The starting design was a 124-residue nanobody modelled against the nitrogen regulatory protein P-II from Nitrosotenuis. Every structure and binding effect described here was predicted by computation, and none was measured.

Target sequence: MKRVEAFFQFGKLESVVEAVENAGVGGLTVFYARGRGPAEREKIHTTRGTKLEEQFYNLIDCIVTIVEDDQVEKVIDAIKKNANSTSKGIITISDVNKIIKI

Starting nanobody: QVQLVESGGGLVQAGDSLTLSCAASGRTYLVYAMGWFRQHPGKEREFVASIFIPLGSLYYADSVKGRFTISRDDVKNMVYLQMNSLKPEDTAVYYCAANTSGKVITRVSDANYWGQGTQVTVSS

A model of the two together, with the target as the first chain:
């Protein structure tokens, strides 16, 4: 079993989740986070008006899923196809030695 | 996807208060923003208020600022619009709106999910 984590452009979650589910993944965890990477940071308006201020961190979308070894490549392809944009994201793959249901 | 159902509309007197509720169901974990629009007879939908969920940021139209308050119950996937000091010009159909695109909602084009609407009528 493999743990697949993906961190990608904020606002792409719906398309990525649909593609990963269509790849035959039974369950996934989704969350958003603040990241600091090589991508250009988004500027936001202040509460007082039109002045743009750069956020210290960008908002990013995140997914985690645990899949069989033979599903990993299909899941990676689904994520890459649907999360692509001008910003950079990463997919990490790690071994899962033990799963305990509670 | 996401379904939105409004409730709490009705007929009230000028100066009264009213609370609208919006229940979200379906794939609610994909929702980034929720808010309220209203439509006066013969006019386009206009922005009222919204919440940007990741940051908890609140946005209001100038015409309702100080009178209306938007809030969210994360556990119930509910969004509320508390409307105080109601005026006859607040009479409209109120629509719950949401998006999954990660935008702040301040325009009709920012939302991709809509409720059926609830009528609010404020008499003199």
């Amino acid at each position: 079993m493999k743990r697949v984590e993906a961190f990608f452009q904020f606002g792409k979650l719906e398309s990525v989740v649909e593609a990963v589910e269509n790849a035959g993944v039974g369950g996934l965890t989704v969350f958003y986070a603040r990241g600091r990477g090589p991508a250009e940071r988004e500027k936001i308006h202040t509460t007082r008006g039109t002045k743009l201020e750069e956020q210290f961190y960008n908002l990013i979308d995140c997914i985690v899923t645990i899949v069989e070894d033979d599903q990993v490549e299909k899941v990676i392809d689904a994520i890459k196809k649907n999360a692509n944009s001008t910003s950079k994201g990463i997919i990490t793959i790690s071994d899962v030695n033990k799963i305990i249901k509670i | 996807q996401v379904q939105l159902v409004e409730s709490g509309g009705g007929l009230v007197q000028a100066g009264d208060s009213l609370t609208l509720s919006c229940a979200a169901s379906g794939r609610t974990y994909l929702v980034y923003a929720m808010g309220w629009f209203r439509q006066h007879p013969g006019k386009e939908r206009e922005f009222v208020a919204s919440i940007f969920i990741p940051l908890g940021s609140l946005y209001y139209a100038d015409s309702v600022k100080g009178r209306f308050t938007i809030s969210r119950d994360d556990v119930k996937n509910m969004v509320y619009l508390q409307m105080n000091s109601l005026k006859p010009e607040d009479t409209a159909v109120y629509y719950c709106a949401a998006n999954t695109s990660g935008k702040v909602i301040t325009r009709v084009s920012d939302a991709n999910y809509w409720g059926q609407g609830t009528q609010v009528t404020v008499s003199s």

Residues are numbered sequentially along each chain, without an antibody numbering scheme. The nanobody lay across a target helix and the neighbouring loop and strands. In CDR1, Arg27 formed a salt bridge with target Glu21, Tyr29 rested on target Val30, and Leu30 covered the helix at Leu13, Glu14 and Val17. The binder's Tyr32 touched target Phe10, Leu13 and Asp61, hydrogen bonding to the last.

In CDR2, Phe52 met target Phe10 and Leu59, Pro54 met target Phe10 and Tyr32, and Leu55 met target Leu59. From CDR3, Thr100 and Tyr113 both hydrogen bonded to target Glu14. Each round was compared with the reference, meaning the best design up to that point.

Round 1 tested L30V in CDR1, which scored above the starting design and became the reference. Valine kept leucine's contacts with target Leu13, Glu14 and Val17. Nearby, binder Arg27 gained contact with target Glu18, Tyr29 reached target Val17, and binder Tyr32 gained a hydrogen bond to the backbone of target Lys12. The shorter side chain may have let the loop settle closer to the helix.

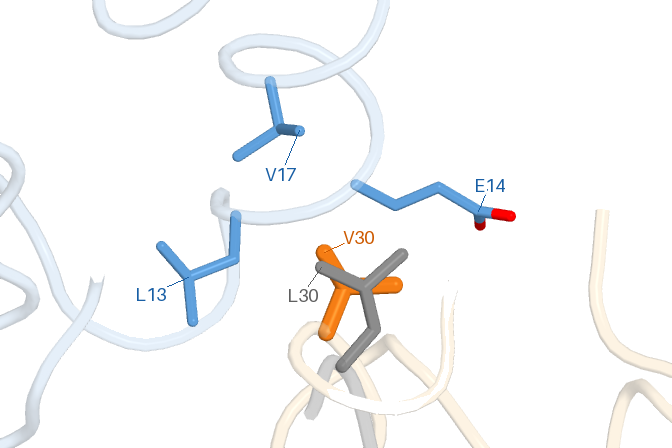
L30V beside target Leu13, Glu14 and Val17, with the old side chain gray, the new one orange and the target's residues blue. In every panel, a dashed line is a polar contact in that particular model; the discussion ignores those that don't recur across predictions.

With Y32N in round 2, predicted affinity was far lower. In the reference, this CDR1 tyrosine lay against target Phe10, Gly11, Leu13, Tyr32 and Asp61, hydrogen bonding to Asp61 and the backbone of Gly11, Lys12 and Leu13. Asparagine managed only contact with Phe10 and a hydrogen bond to the target's Tyr32. It was probably too short to reach the tyrosine's polar partners.

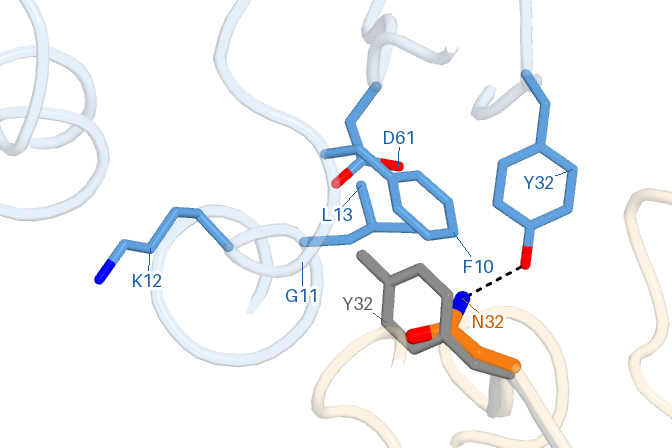
Y32N with target Phe10, Gly11, Lys12, Leu13, Tyr32 and Asp61.

Round 3 tried Y32S, which ranked far below the reference. The variant could not be placed reliably on the target. Serine has a hydroxyl too, but without the ring it presumably could neither fill the space beside target Phe10 and Leu13 nor carry that hydroxyl to Asp61.

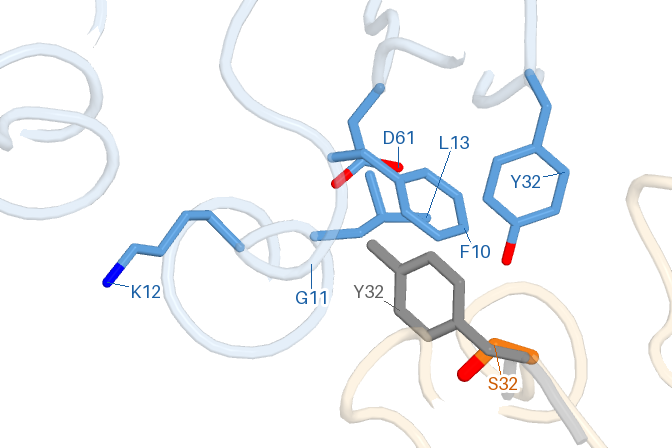
Y32S among target residues Phe10 to Leu13, Tyr32 and Asp61.

F52P, in round 4, scored far below the reference and left the binding arrangement uncertain. Phenylalanine had covered target Phe10 and Leu59, a hydrophobic surface suited to an aromatic ring. Proline offers much less reach and restricts the backbone, so it may also have distorted CDR2.

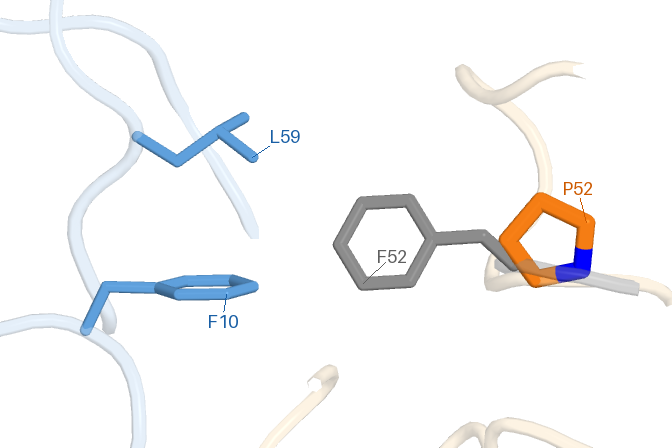
F52P laid onto the earlier design's pose, beside target Phe10 and Leu59.

In round 5, predicted affinity was much lower with F52L, and no dependable complex emerged. Leucine is hydrophobic but lacks the broad, flat face that phenylalanine presented to target Phe10 and Leu59. Hydrophobicity alone was apparently insufficient here.

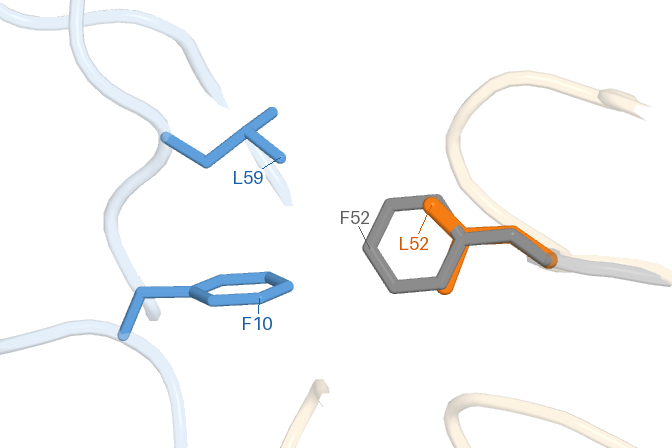
F52L superimposed on the earlier design's pose, with target Phe10 and Leu59.

The substitution in round 6 was Y32W, and it ranked far lower, with no trustworthy placement on the target. Tryptophan is aromatic and can donate a hydrogen bond, but it is wider and its donor points elsewhere. It probably could not reproduce tyrosine's fit between target Asp61 and the Gly11 to Leu13 backbone.

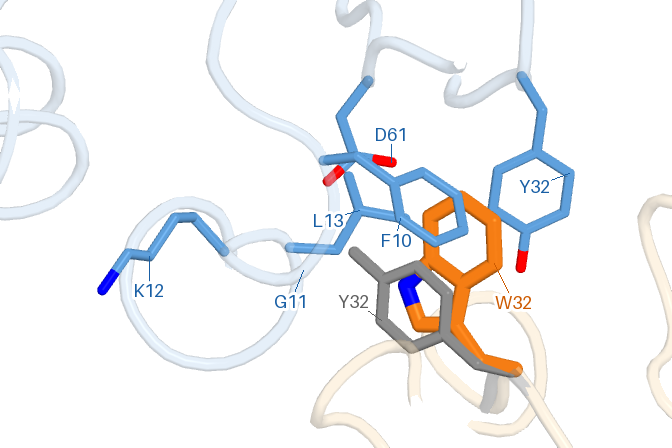
Y32W laid onto the earlier design's pose, near target Phe10 to Leu13, Tyr32 and Asp61.

Round 7 introduced V30N, which scored far below the reference. The binder's valine had rested on target Leu13, Glu14 and Val17, whereas the asparagine variant had no well-defined position. An amide against this largely nonpolar helix face would likely give up water without finding replacement hydrogen bonds.

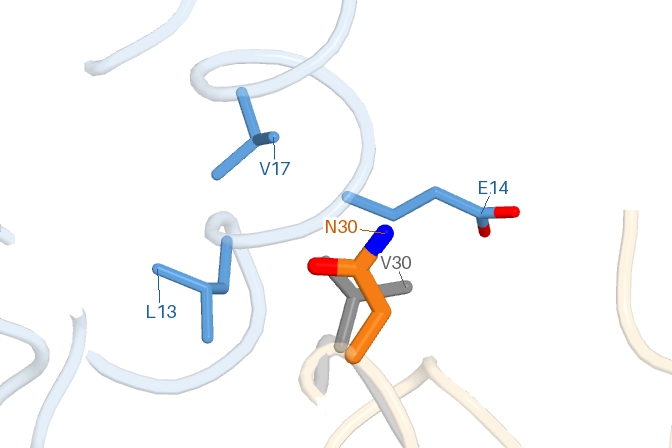
V30N at target Leu13, Glu14 and Val17.

R27M, in round 8, ranked about level with the reference and was not kept. Arginine had touched target Glu18 and formed a salt bridge with Glu21. Methionine lost the bridge, retained the Glu18 contact and added one with Val17. Nonpolar contact may have offset the lost charge pair.

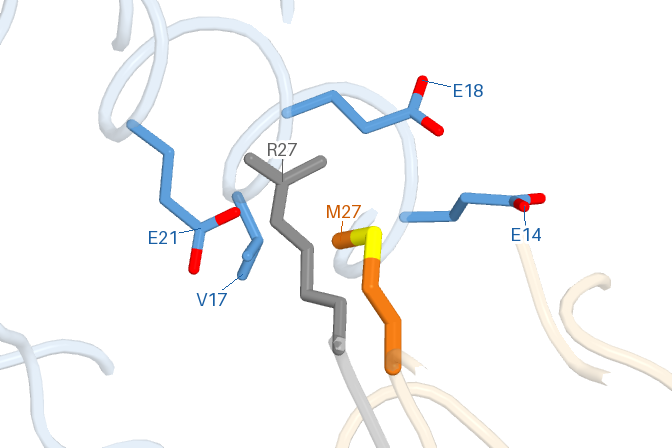
R27M alongside target Glu14, Val17, Glu18 and Glu21.

Round 9 combined F52L + G102Y, and predicted affinity was far lower. Phe52 had contacted target Phe10 and Leu59, while Gly102 in CDR3 had only grazed target Phe10 and Gly11. The variant could not be positioned with any certainty. Since F52L alone had already caused a large drop, this said little about tyrosine at 102, except that it did not compensate.

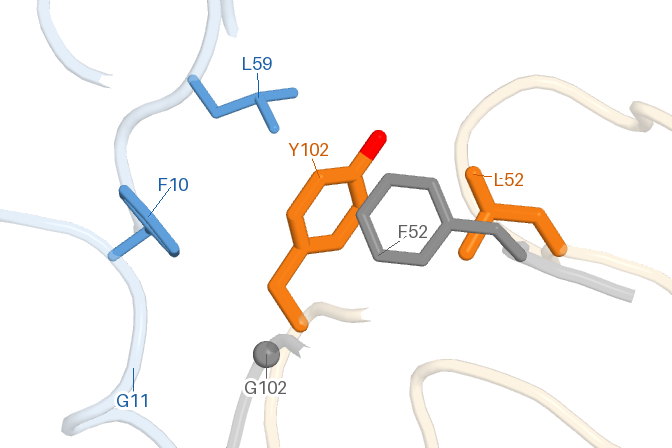
F52L + G102Y with target Phe10, Gly11 and Leu59.

In round 10, F52S scored below the reference. Serine made no lasting contact with the target, giving up the ring's hold on Phe10 and Leu59, which plausibly accounts for the loss. The contacts do not explain why the drop was milder than with leucine or proline.

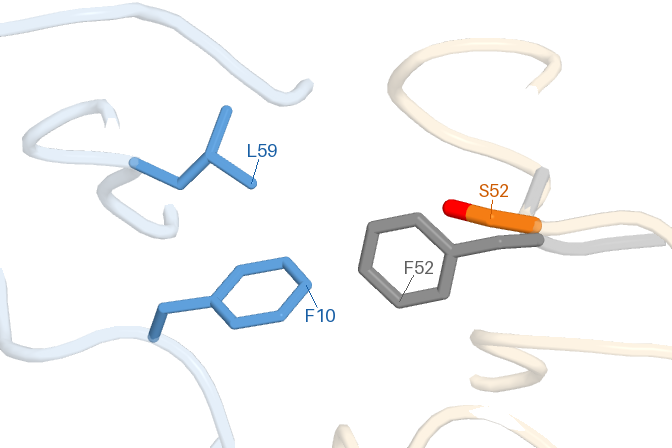
F52S near target Phe10 and Leu59.

Round 11 tested Y29L in CDR1. Predicted affinity was higher, and this variant became the reference. Tyrosine had touched target Val17 and Val30 and hydrogen bonded to Glu21, while leucine kept only the contact with target Val30. A hydrogen bond from the binder's Val31 backbone to the target's Tyr32 also disappeared. These losses do not explain the gain, though a smaller aliphatic side chain may have fitted with less strain.

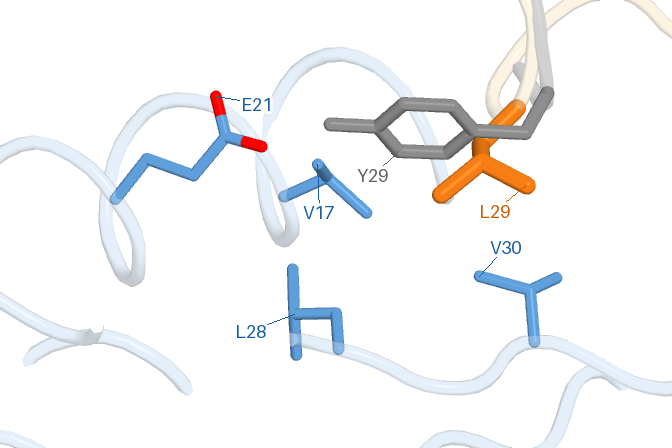
Y29L with target Val17, Glu21, Leu28 and Val30.

Y32F, in round 12, ranked much lower than the reference and gave no reliable binding arrangement. Phenylalanine differs from tyrosine only in lacking the hydroxyl. This strongly suggested that the ring alone was not enough, and that hydrogen bonding to target Asp61 and the nearby backbone helped anchor the nanobody.

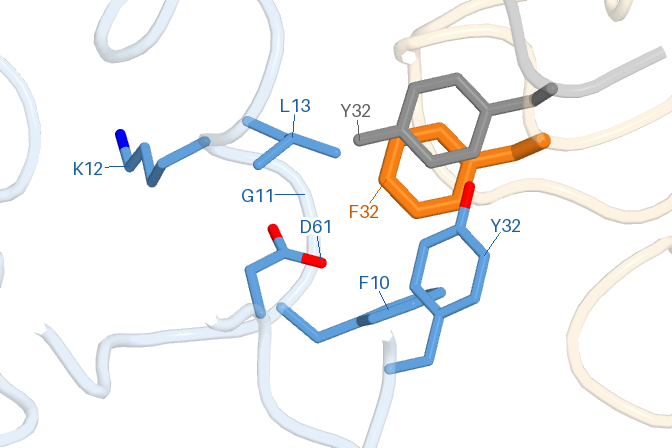
Y32F amid target Phe10 to Leu13, Tyr32 and Asp61.

In round 13, predicted affinity was lower with Y113D. The CDR3 tyrosine had hydrogen bonded to target Glu14, but aspartate found no consistent partner. It is shorter and negatively charged, so it probably both missed the glutamate and was repelled by it.

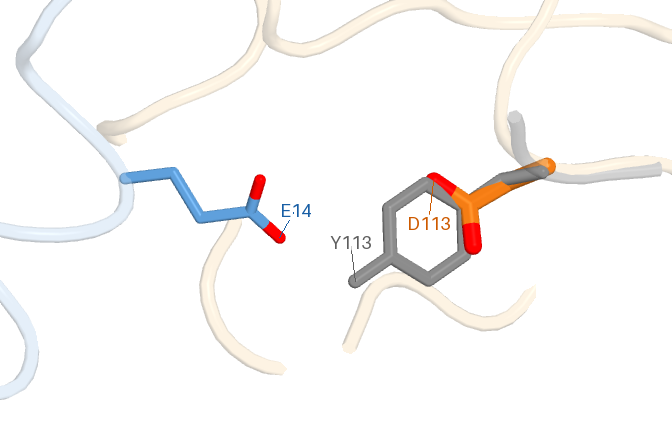
Y113D and target Glu14.

Round 14 tried L29F, which scored below the reference. Leucine had touched only target Val30, whereas phenylalanine also reached Val17 and Leu28, and the hydrogen bond from the binder's Val31 backbone to target Tyr32 returned. Again the contacts did not account for the ranking. Both aromatic residues fared worse than leucine, suggesting that fit mattered more here than the extent of contact.

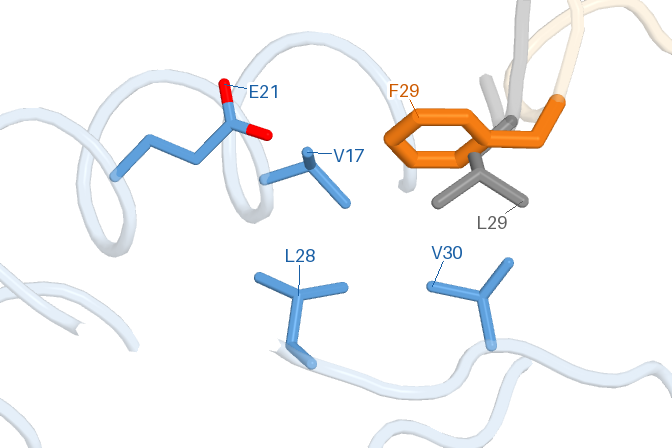
L29F with target Val17, Glu21, Leu28 and Val30.

G56D + Y113R, in round 15, ranked higher and became the reference. Position 56 in CDR2 had no persistent target contact as either glycine or aspartate. At 113, arginine replaced tyrosine's hydrogen bond to target Glu14 with a salt bridge. That charge pairing is a plausible source of the gain and fits the result with aspartate at 113, but neither substitution was tested alone, so the credit stays with the pair.

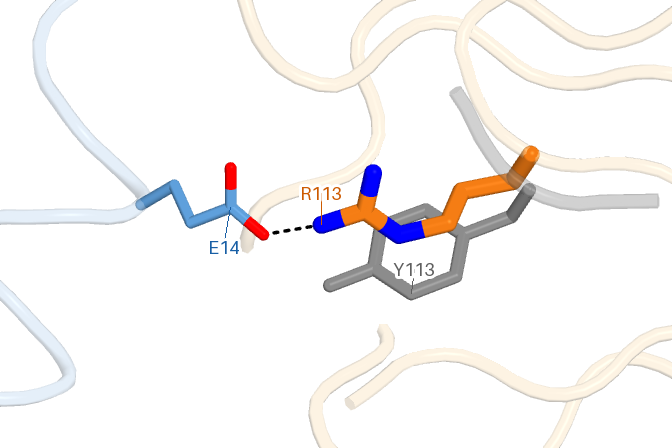
Y113R and target Glu14.

Round 16 paired G102L + R107V in CDR3 and scored far below the reference. Where glycine had skimmed target Phe10 and Gly11, leucine contacted Phe10, Glu42 and Ile44. Valine removed Arg107's positive charge from the vicinity of target Arg48 but made no stable contact itself. Added contact and relieved repulsion do not explain a loss. The loop may have changed shape, and either substitution could have been responsible.

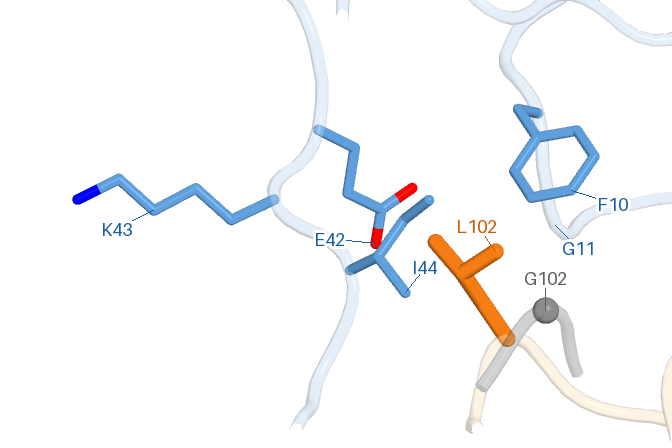
G102L with target Phe10, Gly11, Glu42, Lys43 and Ile44.

With Y32A + F52Y in round 17, predicted affinity was far lower and the complex was poorly defined. Alanine removed the ring and hydroxyl that had engaged target Phe10 to Leu13, Tyr32 and Asp61. Tyrosine added a hydroxyl to the ring at 52, which in this reference lay against target Phe10 and Phe56. Earlier rounds made the change at 32 the likelier cause, but F52Y could not be judged separately.

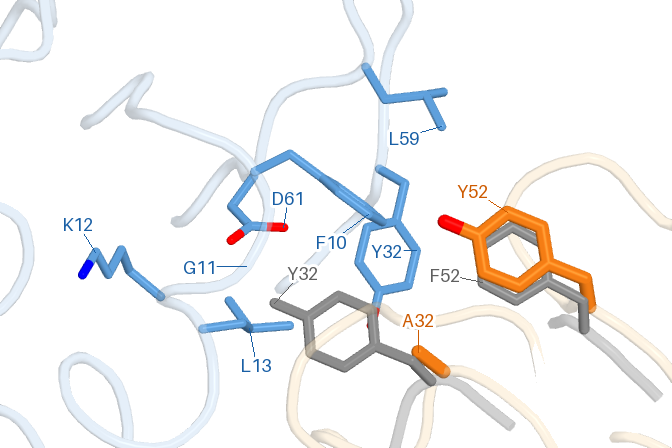
Y32A + F52Y with target Phe10 to Leu13, Tyr32, Leu59 and Asp61.

The best design overall was the reference from round 15, carrying Y29L + L30V + G56D + Y113R. It ranked far above the starting design, and its interface was predicted with confidence.

Final nanobody: QVQLVESGGGLVQAGDSLTLSCAASGRTLVVYAMGWFRQHPGKEREFVASIFIPLDSLYYADSVKGRFTISRDDVKNMVYLQMNSLKPEDTAVYYCAANTSGKVITRVSDANRWGQGTQVTVSS

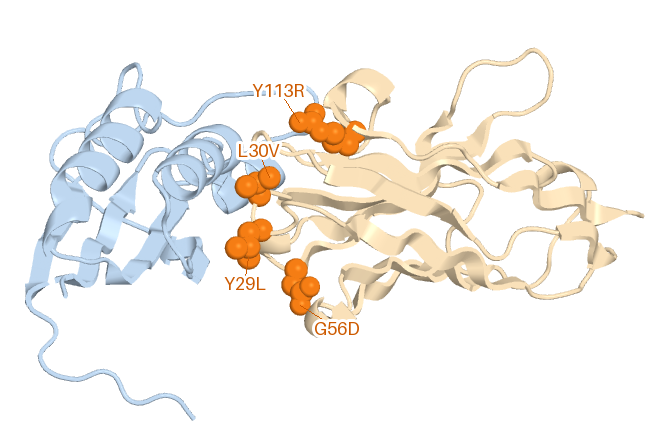
The whole final complex, with the target pale blue, the binder pale orange and the side chains that differ from the start as orange spheres.

The predictions favored a binder built around two aromatic residues. Position 32 needed tyrosine, with its ring against target Phe10 and Leu13 and its hydrogen bonds to Asp61 and the Gly11 to Leu13 backbone. Position 52 did best with phenylalanine, which finally lay against target Phe10 and Phe56. Binder Pro54, Leu55 and Val104 extended this hydrophobic contact, although they were never varied.

Compact aliphatic side chains were favored in CDR1: valine at 30 against the helix, and leucine at 29 against target Val30. Target Glu14 was well served by a hydrogen bond from Thr100 and a salt bridge from Arg113, the latter tested only alongside Asp56. Position 27 accepted arginine or methionine about equally.

The predictions argued against replacing binder Tyr32 or Phe52, even with similar residues, and against asparagine at 30, an aromatic ring at 29, a negative charge facing target Glu14, and the G102L + R107V pair. Above all, they favored side chains of suitable size and chemistry, and extra contacts alone did not make a design rank higher.